Client: Which surface of the target does this minibinder cover?

The target is a DUF4189 domain-containing protein from Hyphomicrobiales: MLINPRLSIPLLAVLAGLTIASNAADLVAPSPPPAPANEEKGIWGAIAYSPGDGRHGFFWGADKRQEAEDIALKHCENADGKGCRVVEVFRNHRHWDDDDGTGFPYEHCAALSVGKSRGAATPFWGAASATTRREAEDKATAQCGGGKKECKIREWVCT

The starting binder has 63 residues: MESIEERIERKARRLEEVFEKIIRELEQIKEKAEDEDEFLAYLQSEKGQKEIEENIKVMAKDV

Computed backbone of the complex, before any changes:
């Protein structure tokens, strides 16, 4: 299966759009209104985690931050998590909403890494997001404490 | 005022985005599965179908 056919096709079409947008932007006055709230831009995802019982949930593809958070929590609770909380929320660039004409990858990824118990059933853990899956996993594992804490990726998700 | 042609183009871009999200979801599910059999079992399960249906409803909201 093709990894992402839109990346191949839009890259060829994007060249026509770049020259127009960049020149116009340079001449615009510097004082635009504040950007819309970040939770309303991009395509959103989230990971929820319940450290006490090790359940988790995730989602991506939401149009709003709150939707991604709510669905990730719902999935964690559906998996019988009793202390679910959002541990990472992230977004990409939405093609039609952010239209910079580039067609660049809309991938942004998050990961949850879980290590050995530190007592009372609460393990070491970490969560992070990054432009690539590998970066997100590495950052989450570092926050978890790395190999010394026996950290392993529990979940990853990309937008 | 949005022309008929502009409306068609806007809806086509929205549908393309939704289709891309669905394909990407299936690719991630397949990548997370241990093998093809696990992937297909998830797709056929009540849990898998419910989760995918819910995700698609969110991804296609306002279409």
């Amino acid at each position: 299966m093709l990894i992402n056919p839109r990346l191949s096709i839009p890259l060829l079409a994007v060249l026509a759009g770049l020259t127009i947008a960049s020149n116009a932007a340079d001449l615009v006055a510097p004082s635009p209104p504040p950007a819309p709230a970040n939770e309303e831009k991009g395509i959103w995802g989230a990971i929820a985690y319940s450290p006490g019982d090790g359940r988790h949930g995730f989602f991506w593809g939401a149009d709003k931050r709150q939707e991604a958070e709510d669905i990730a929590l719902k999935h964690c609770e559906n998996a019988d998590g009793k202390g679910c909380r959002v541990v990472e929320v992230f977004r990409n660039h939405r093609h039609w909403d952010d239209d910079d004409g580039t067609g660049f990858p809309y991938e942004h990824c998050a990961a949850l890494s879980v290590g050995k118990s530190r007592g009372a059933a609460t393990p070491f853990w970490g969560a992070a997001s990054a432009t690539t899956r590998r970066e997100a996993e590495d950052k989450a594992t570092a926050q978890c404490g790395g190999g010394k804490k026996e950290c392993k990726i529990r979940e990853w998700v990309c937008t | 005022m949005e022309s008929i042609e502009e409306r068609i183009e806007r809806k086509a871009r929205r549908l393309e985005e939704v289709f891309e999200k669905i394909i990407r979801e299936l690719e991630q599910i397949k990548e997370k599965a241990e093998d093809e059999d696990e992937f297909l079992a998830y797709l056929q399960s009540e849990k898998g179908q419910k989760e995918i249906e819910e995700n698609i409803k969110v991804m296609a909201k306002d279409v």

Consultant: It covers strands bearing the target's aromatic F58, F59, W60 and W156, bordered by charged residues such as D63, K74, R133 and E155. Binder helix 1 runs past the two tryptophans, while helix 3 lies against target F59 and I71. The structures are computed rather than measured, and every verdict on binding is a prediction from a modeled interface.

Client: Call the best design so far the reference. In the first round, does R24P with Q28E make a tighter or a looser binder?

Consultant: Far looser, by prediction. In helix 1, R24 rests on target W60, while Q28 touches target W156 and hydrogen-bonds to the C158 backbone. The variant has no reliable placement. Proline probably disrupts the helix, though the new charge may also hurt.

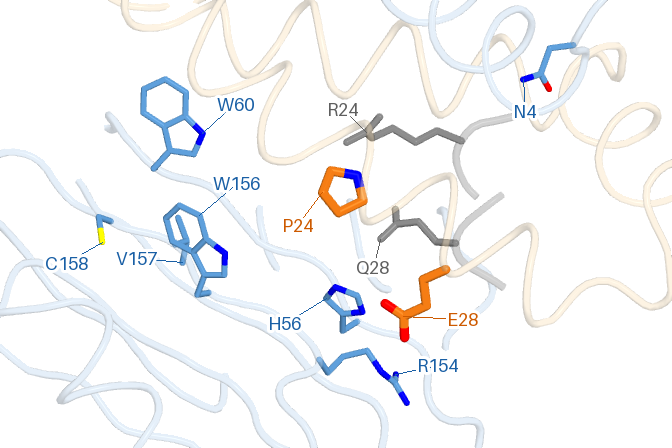
R24P and Q28E near target W60, W156 and C158, with old side chains gray, new ones orange and target residues blue. These views use one predicted model apiece and draw its polar contacts as dashes; the discussion ignores those that don't recur across predictions.

Client: Are E20R, E51R and V58N together beneficial, detrimental or neutral?

Consultant: Strongly beneficial in the prediction, so this becomes the reference. Where E51 has no steady partner, R51 hydrogen-bonds to the target's F58 backbone and lies against its H75. N58 keeps valine's contacts with target F59 and I71, and position 20 loses a faint touch on target H95. The binder shifts, and its E25 gains a hydrogen bond to target W60. Arginine's reach and donor groups at 51 plausibly help, but no edit is isolated.

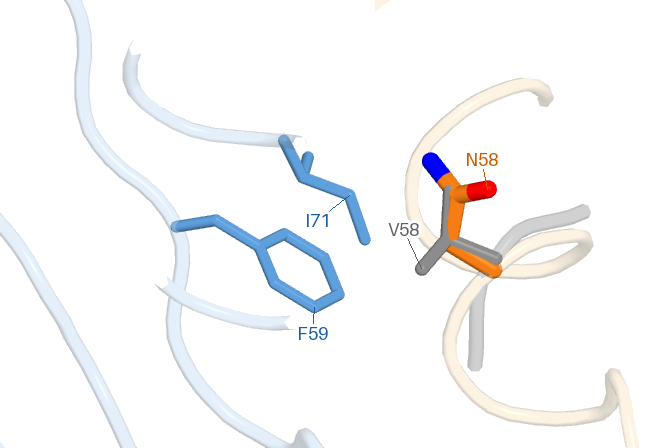
V58N beside target F59 and I71, with the old binder overlaid on the new pose.

Client: Will the target be bound less tightly after R7K, F19L and K32R?

Consultant: Yes, far less tightly, the prediction says, with no dependable pose. Of these positions, only K32 steadily touches the target, pairing with its E155 and bonding to its W156 backbone. Arginine's broader tip may fit poorly there despite keeping the charge.

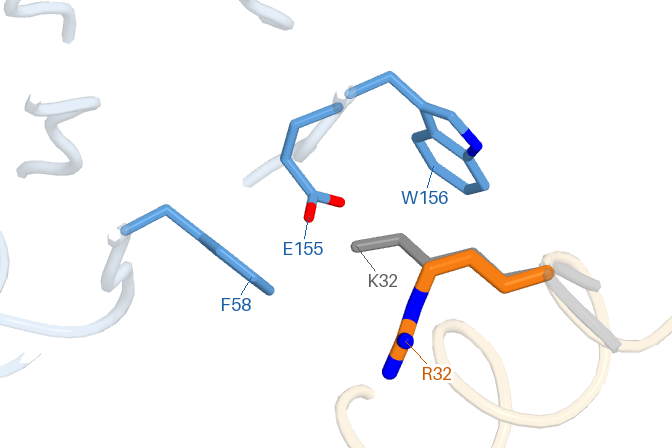
K32R overlaid on the earlier pose, near target F58, E155 and W156.

Client: Is the R10V, K21F, N55Y variant tighter or looser?

Consultant: It is predicted to be much looser and cannot be placed with confidence. R10 has no steady contact, but K21 pairs with target D63 and bonds to the G61 backbone, which phenylalanine's ring cannot do. Tyrosine may also crowd the spot where N55 meets target F59 and H75.

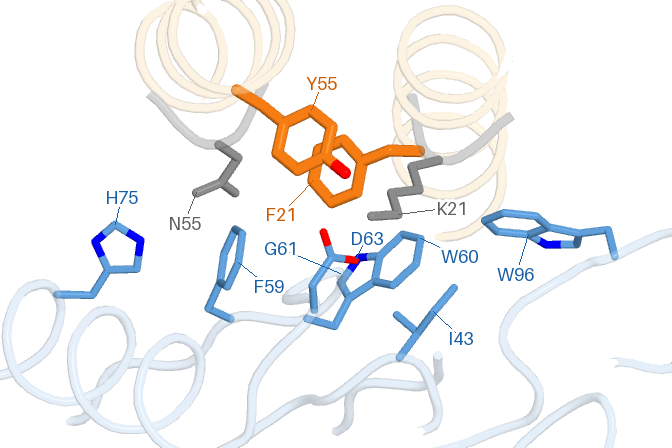
K21F and N55Y on the earlier pose, near target F59, G61, D63 and H75.

Client: Which label fits F19L, R24M and R51E?

Consultant: Detrimental, as modeled. L19 picks up target L18. M24 still lies against target W60 and T159 but gives up arginine's salt bridge to E107 and bond to the T159 backbone. E51 loses hold of target F58 and H75, and binder E25 loses its hydrogen bond. The missing polar links probably outweigh the added packing.

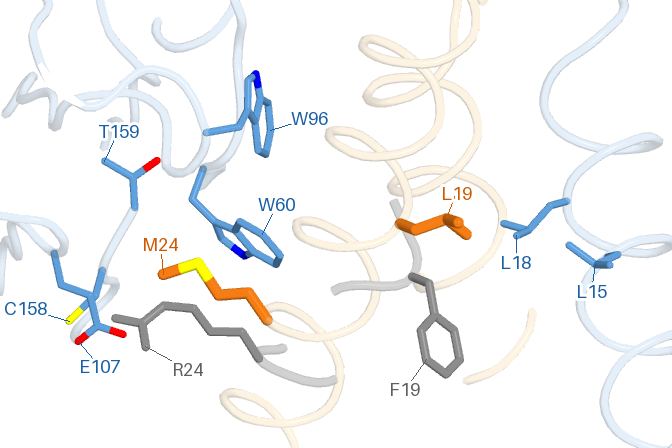
R24M and F19L with target L18, W60, E107 and T159.

Client: Do L15F, F19V and E31K weaken binding?

Consultant: Yes, predicted binding falls sharply, and no clear pose emerges. Binder L15 and F19 lack steady target contacts, whereas E31 pairs with target R133 and leans on W156. Lysine would put like charges together, though the other edits could disturb the binder's fold.

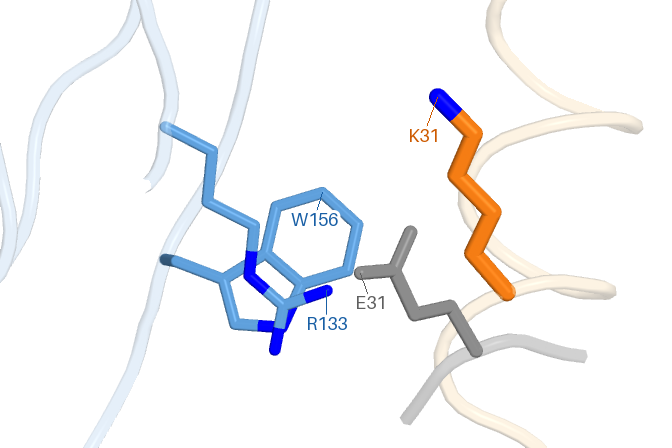
E31K beside target R133 and W156.

Client: Tighter or looser with I23E and M59W?

Consultant: Tighter in the model, making this the new reference. Position 23 has no steady target contact either way. W59 keeps methionine's packing against target F59 and W60, adds G61, and hydrogen-bonds to the W60 backbone as the pose shifts. A broad ring with a donor group seems to suit this strand, although the edits come as a pair.

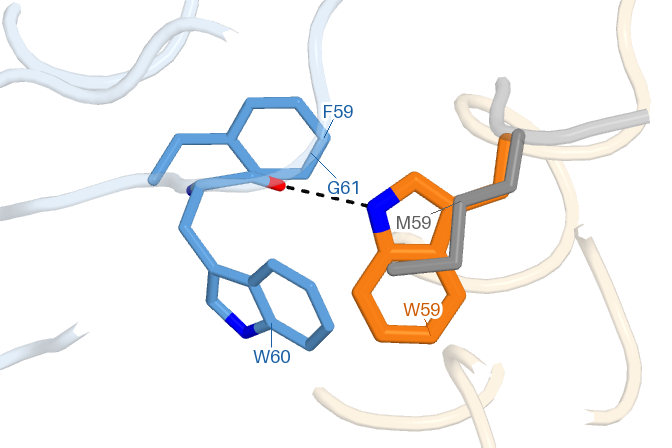
M59W against target F59, W60 and G61.

Client: How would you label E25S with E31Q?

Consultant: Strongly detrimental, by prediction. S25 still hydrogen-bonds to target W60 and Q31 still touches target W156, but the salt bridge to target R133 becomes an ordinary hydrogen bond, and the binder moves. Losing that charge pair is a likely cause; shortening residue 25 may contribute.

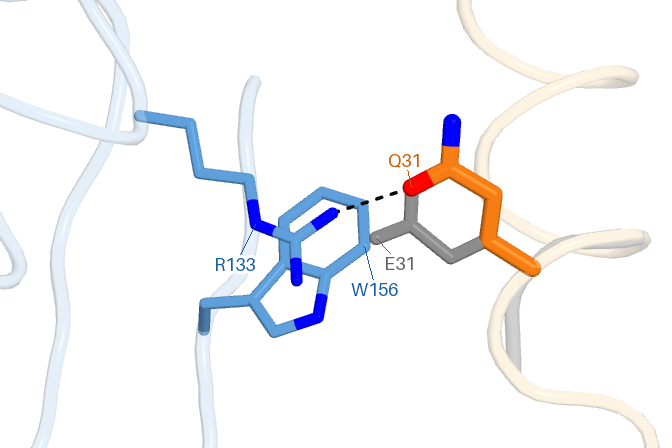
E31Q near target R133 and W156, with the old binder overlaid on the new pose.

Client: Is the target held less tightly after I4F, L40G and N58L?

Consultant: No, predicted affinity is about equal, so the reference stays. Binder positions 4 and 40 remain outside the interface, and L58 meets target F59 and I71 as asparagine does. The shifted pose trades some packing elsewhere. Position 58 appears to accept polar or nonpolar residues of this size.

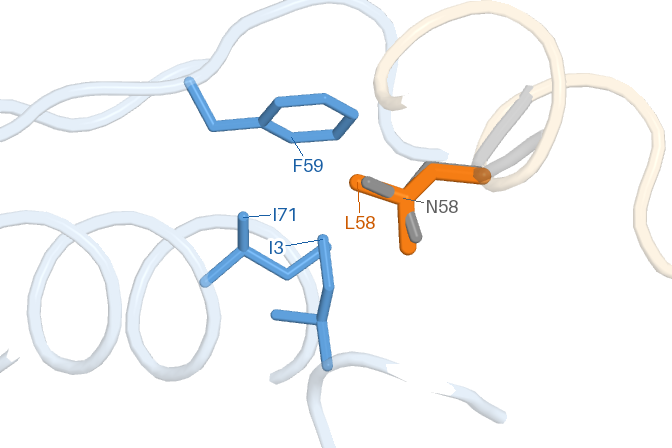
N58L near target F59 and I71, with the old binder overlaid on the new pose.

Client: Do F19L, R24M and N55D give a tighter or a looser binder?

Consultant: A tighter one, as computed, and it becomes the reference. Position 19 lets go of target L15. M24 keeps target W60, exchanging the E107 salt bridge for contact with T159, and D55 stays on target F59. In the shifted pose, binder E31 and E54 add packing against target R133 and H75, respectively. F19L and R24M also appear in the fifth round, so that loss may stem from R51E, though the backgrounds differ.

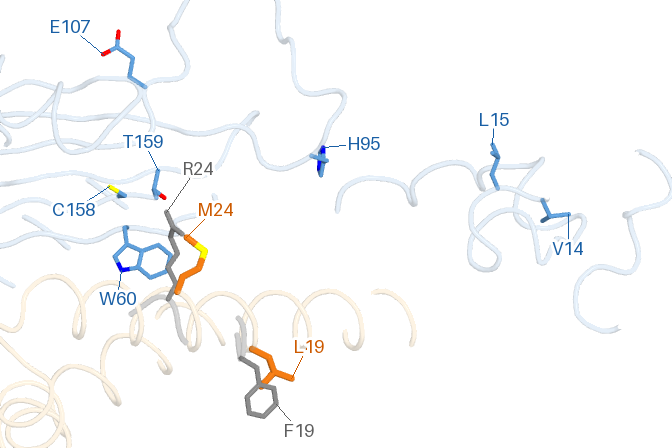
R24M and F19L with target L15, W60, E107 and T159.

Client: Beneficial, detrimental or neutral for R14S, R51K and D55E?

Consultant: Heavily detrimental in the prediction, with no trustworthy placement. Serine cannot replace R14's salt bridge to target D63. Lysine may not reproduce R51's fit against target F58 and H75, and glutamate lengthens a side chain resting on target F59. Any of these could matter.

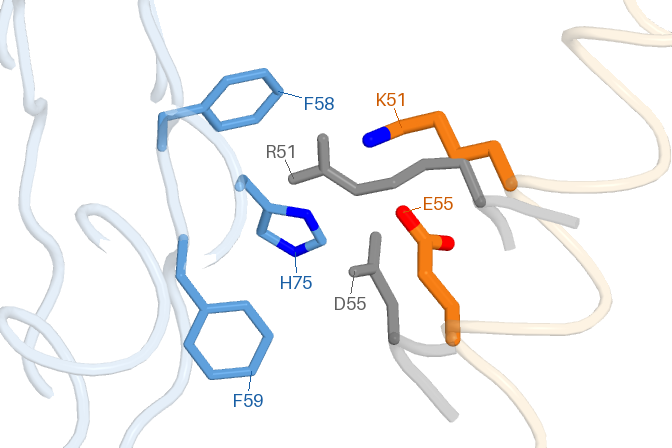
R51K and D55E on the earlier pose, near target F58, F59 and H75.

Client: Will M24K, E25M and Q49K loosen the hold?

Consultant: No, it is expected to be about as tight, and the reference stands. K24 keeps target W60, pairs with E107 and bonds to the T159 backbone. M25 only grazes target W60, losing the hydrogen bond, and position 49 stays unengaged. Binder R51 and D55 gain bonds to target H75, so gains and losses may cancel.

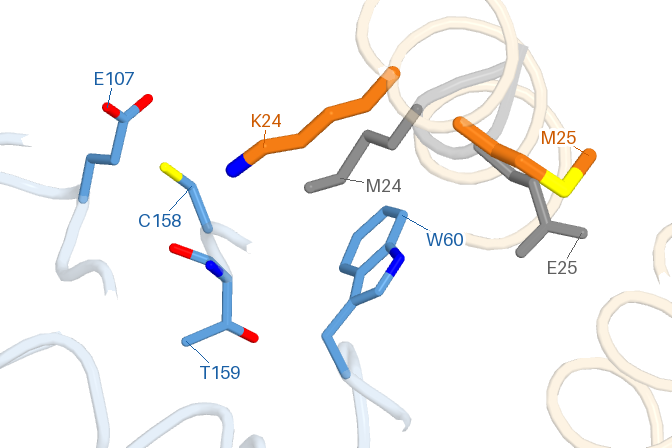
M24K and E25M near target W60, E107, C158 and T159.

Client: Is E25I with E31D tighter or looser?

Consultant: Far looser, as predicted binding goes, and its pose is uncertain. Isoleucine cannot make E25's hydrogen bond to target W60. Aspartate keeps E31's charge but may be too short to reach target R133 while covering W156.

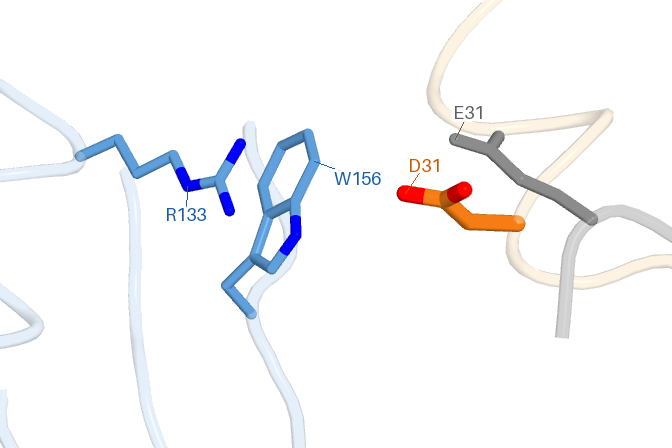
E31D beside target R133 and W156.

Client: What label do M24R, N58V and W59M earn?

Consultant: Strongly detrimental, as modeled. All three restore starting residues. R24 adds a bond to the target's T159 backbone and V58 adds contact with its E67, but M59 loses target G61 and the W60 backbone bond. The pose shifts, and binder E25 loses its hydrogen bond too. Weaker anchoring around target W60 may outweigh the gains.

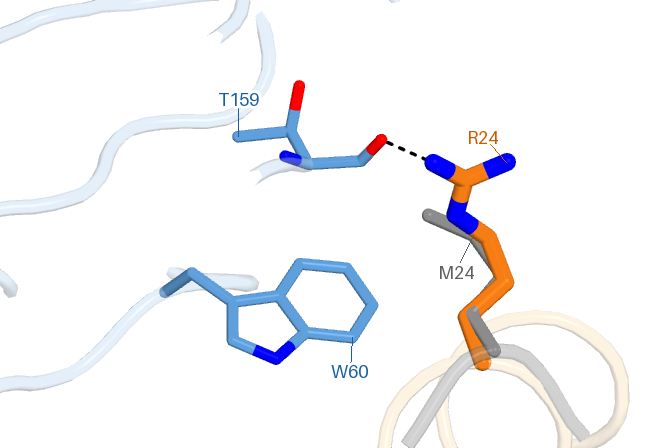
M24R beside target W60 and T159.

Client: Is the target bound less tightly with R14Y and K21R?

Consultant: Yes, less tightly in the model. Y14 merely brushes target D63, and R21 takes over that salt bridge. R21 keeps the bond to the target's G61 backbone but leaves W60, while binder E25 goes from hydrogen-bonding with that tryptophan to simply touching it. Relocating the charge pair apparently does not compensate.

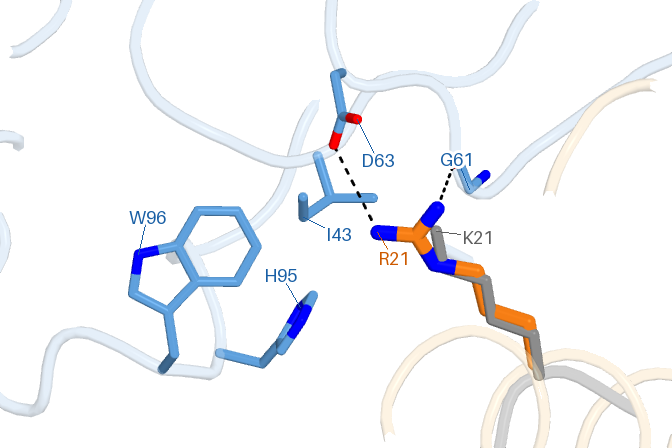
K21R near target G61 and D63, with the old binder overlaid on the new pose.

Client: Tighter or looser after R13M and Q28G?

Consultant: Much looser by prediction, without a credible pose. R13 has no steady target partner, but Q28 lies against target W156 and C158 and bonds to the latter's backbone. Glycine removes that side chain and may also destabilize the helix.

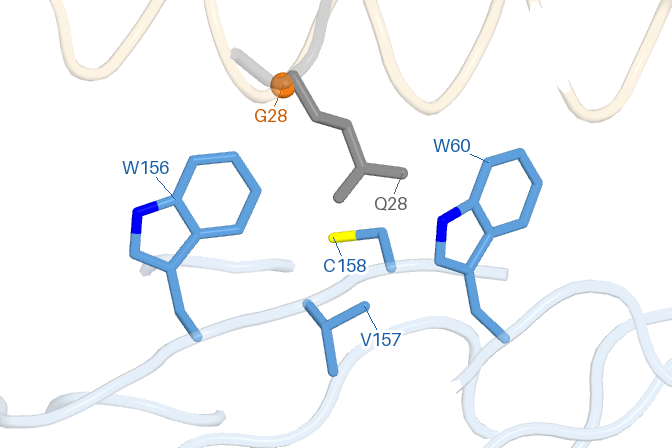
Q28G on the earlier pose, near target W60, W156 and C158.

Client: How do you classify R14Q, E31P and R51E?

Consultant: As severely detrimental to predicted binding, with the placement unresolved. The edits remove the charged partners of target D63 and R133 and reverse the charge beside target F58 and H75. Proline may also distort helix 1, so the blame cannot be apportioned.

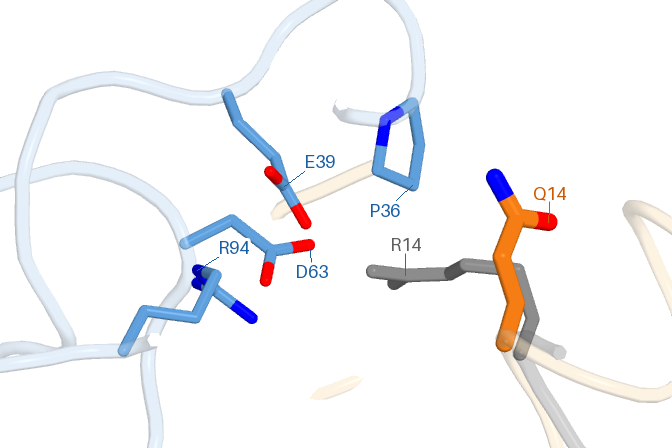
R14Q on the earlier pose, near target D63 and R94.

Client: Does binding weaken with E17S, E31N and K32R?

Consultant: Yes, greatly, according to the prediction, and no pose is convincing. Neutral residues cannot keep the salt bridges from E17 to target R94 and from E31 to target R133. Arginine may also upset K32's fit at target E155 and W156.

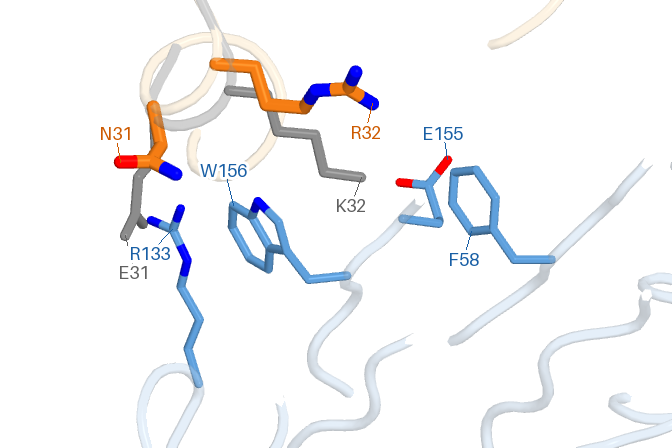
E31N and K32R on the earlier pose, near target R133, E155 and W156.

Client: Which design comes out best overall?

Consultant: The reference from the tenth round, carrying F19L, E20R, I23E, R24M, E51R, N55D, V58N and M59W. Its interface is confidently modeled, and its predicted binding is far better than the starting design's.

Its sequence is: MESIEERIERKARRLEEVLRKIEMELEQIKEKAEDEDEFLAYLQSEKGQKRIEEDIKNWAKDV

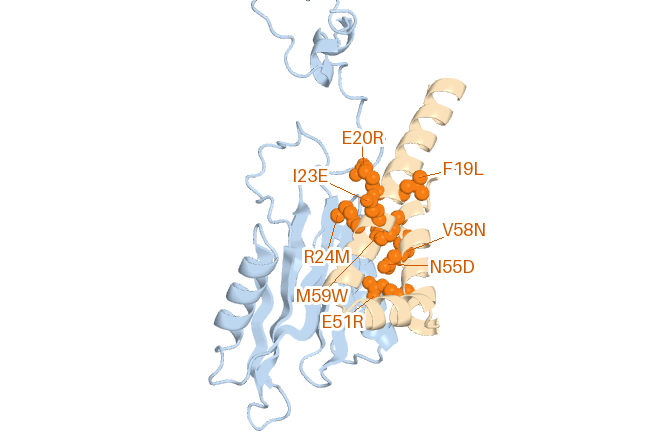
The final complex, with the target pale blue, the binder pale orange and side chains that differ from the start as orange spheres.

Client: So what does this target want from a binder?

Consultant: The predictions favor covering its aromatic strands while hydrogen-bonding to their backbone. On binder helix 3, that means arginine at 51 for target F58 and H75, and tryptophan at 59 for target F59 through G61. On helix 1, they favor lysine at 21, glutamine at 28 and lysine at 32 for backbone bonds, with R14 and E31 opposite target D63 and R133.

Binder position 58 seems to tolerate asparagine or leucine, and 24 methionine or lysine. E25 supplies a hydrogen bond to target W60, though its loss can apparently be offset. The predictions argue against proline or glycine along helix 1's binding face, removing or reversing the charges at 14, 31 and 51, and assuming that swaps of like charge are safe. Because the edits come in groups, each preference remains an inference.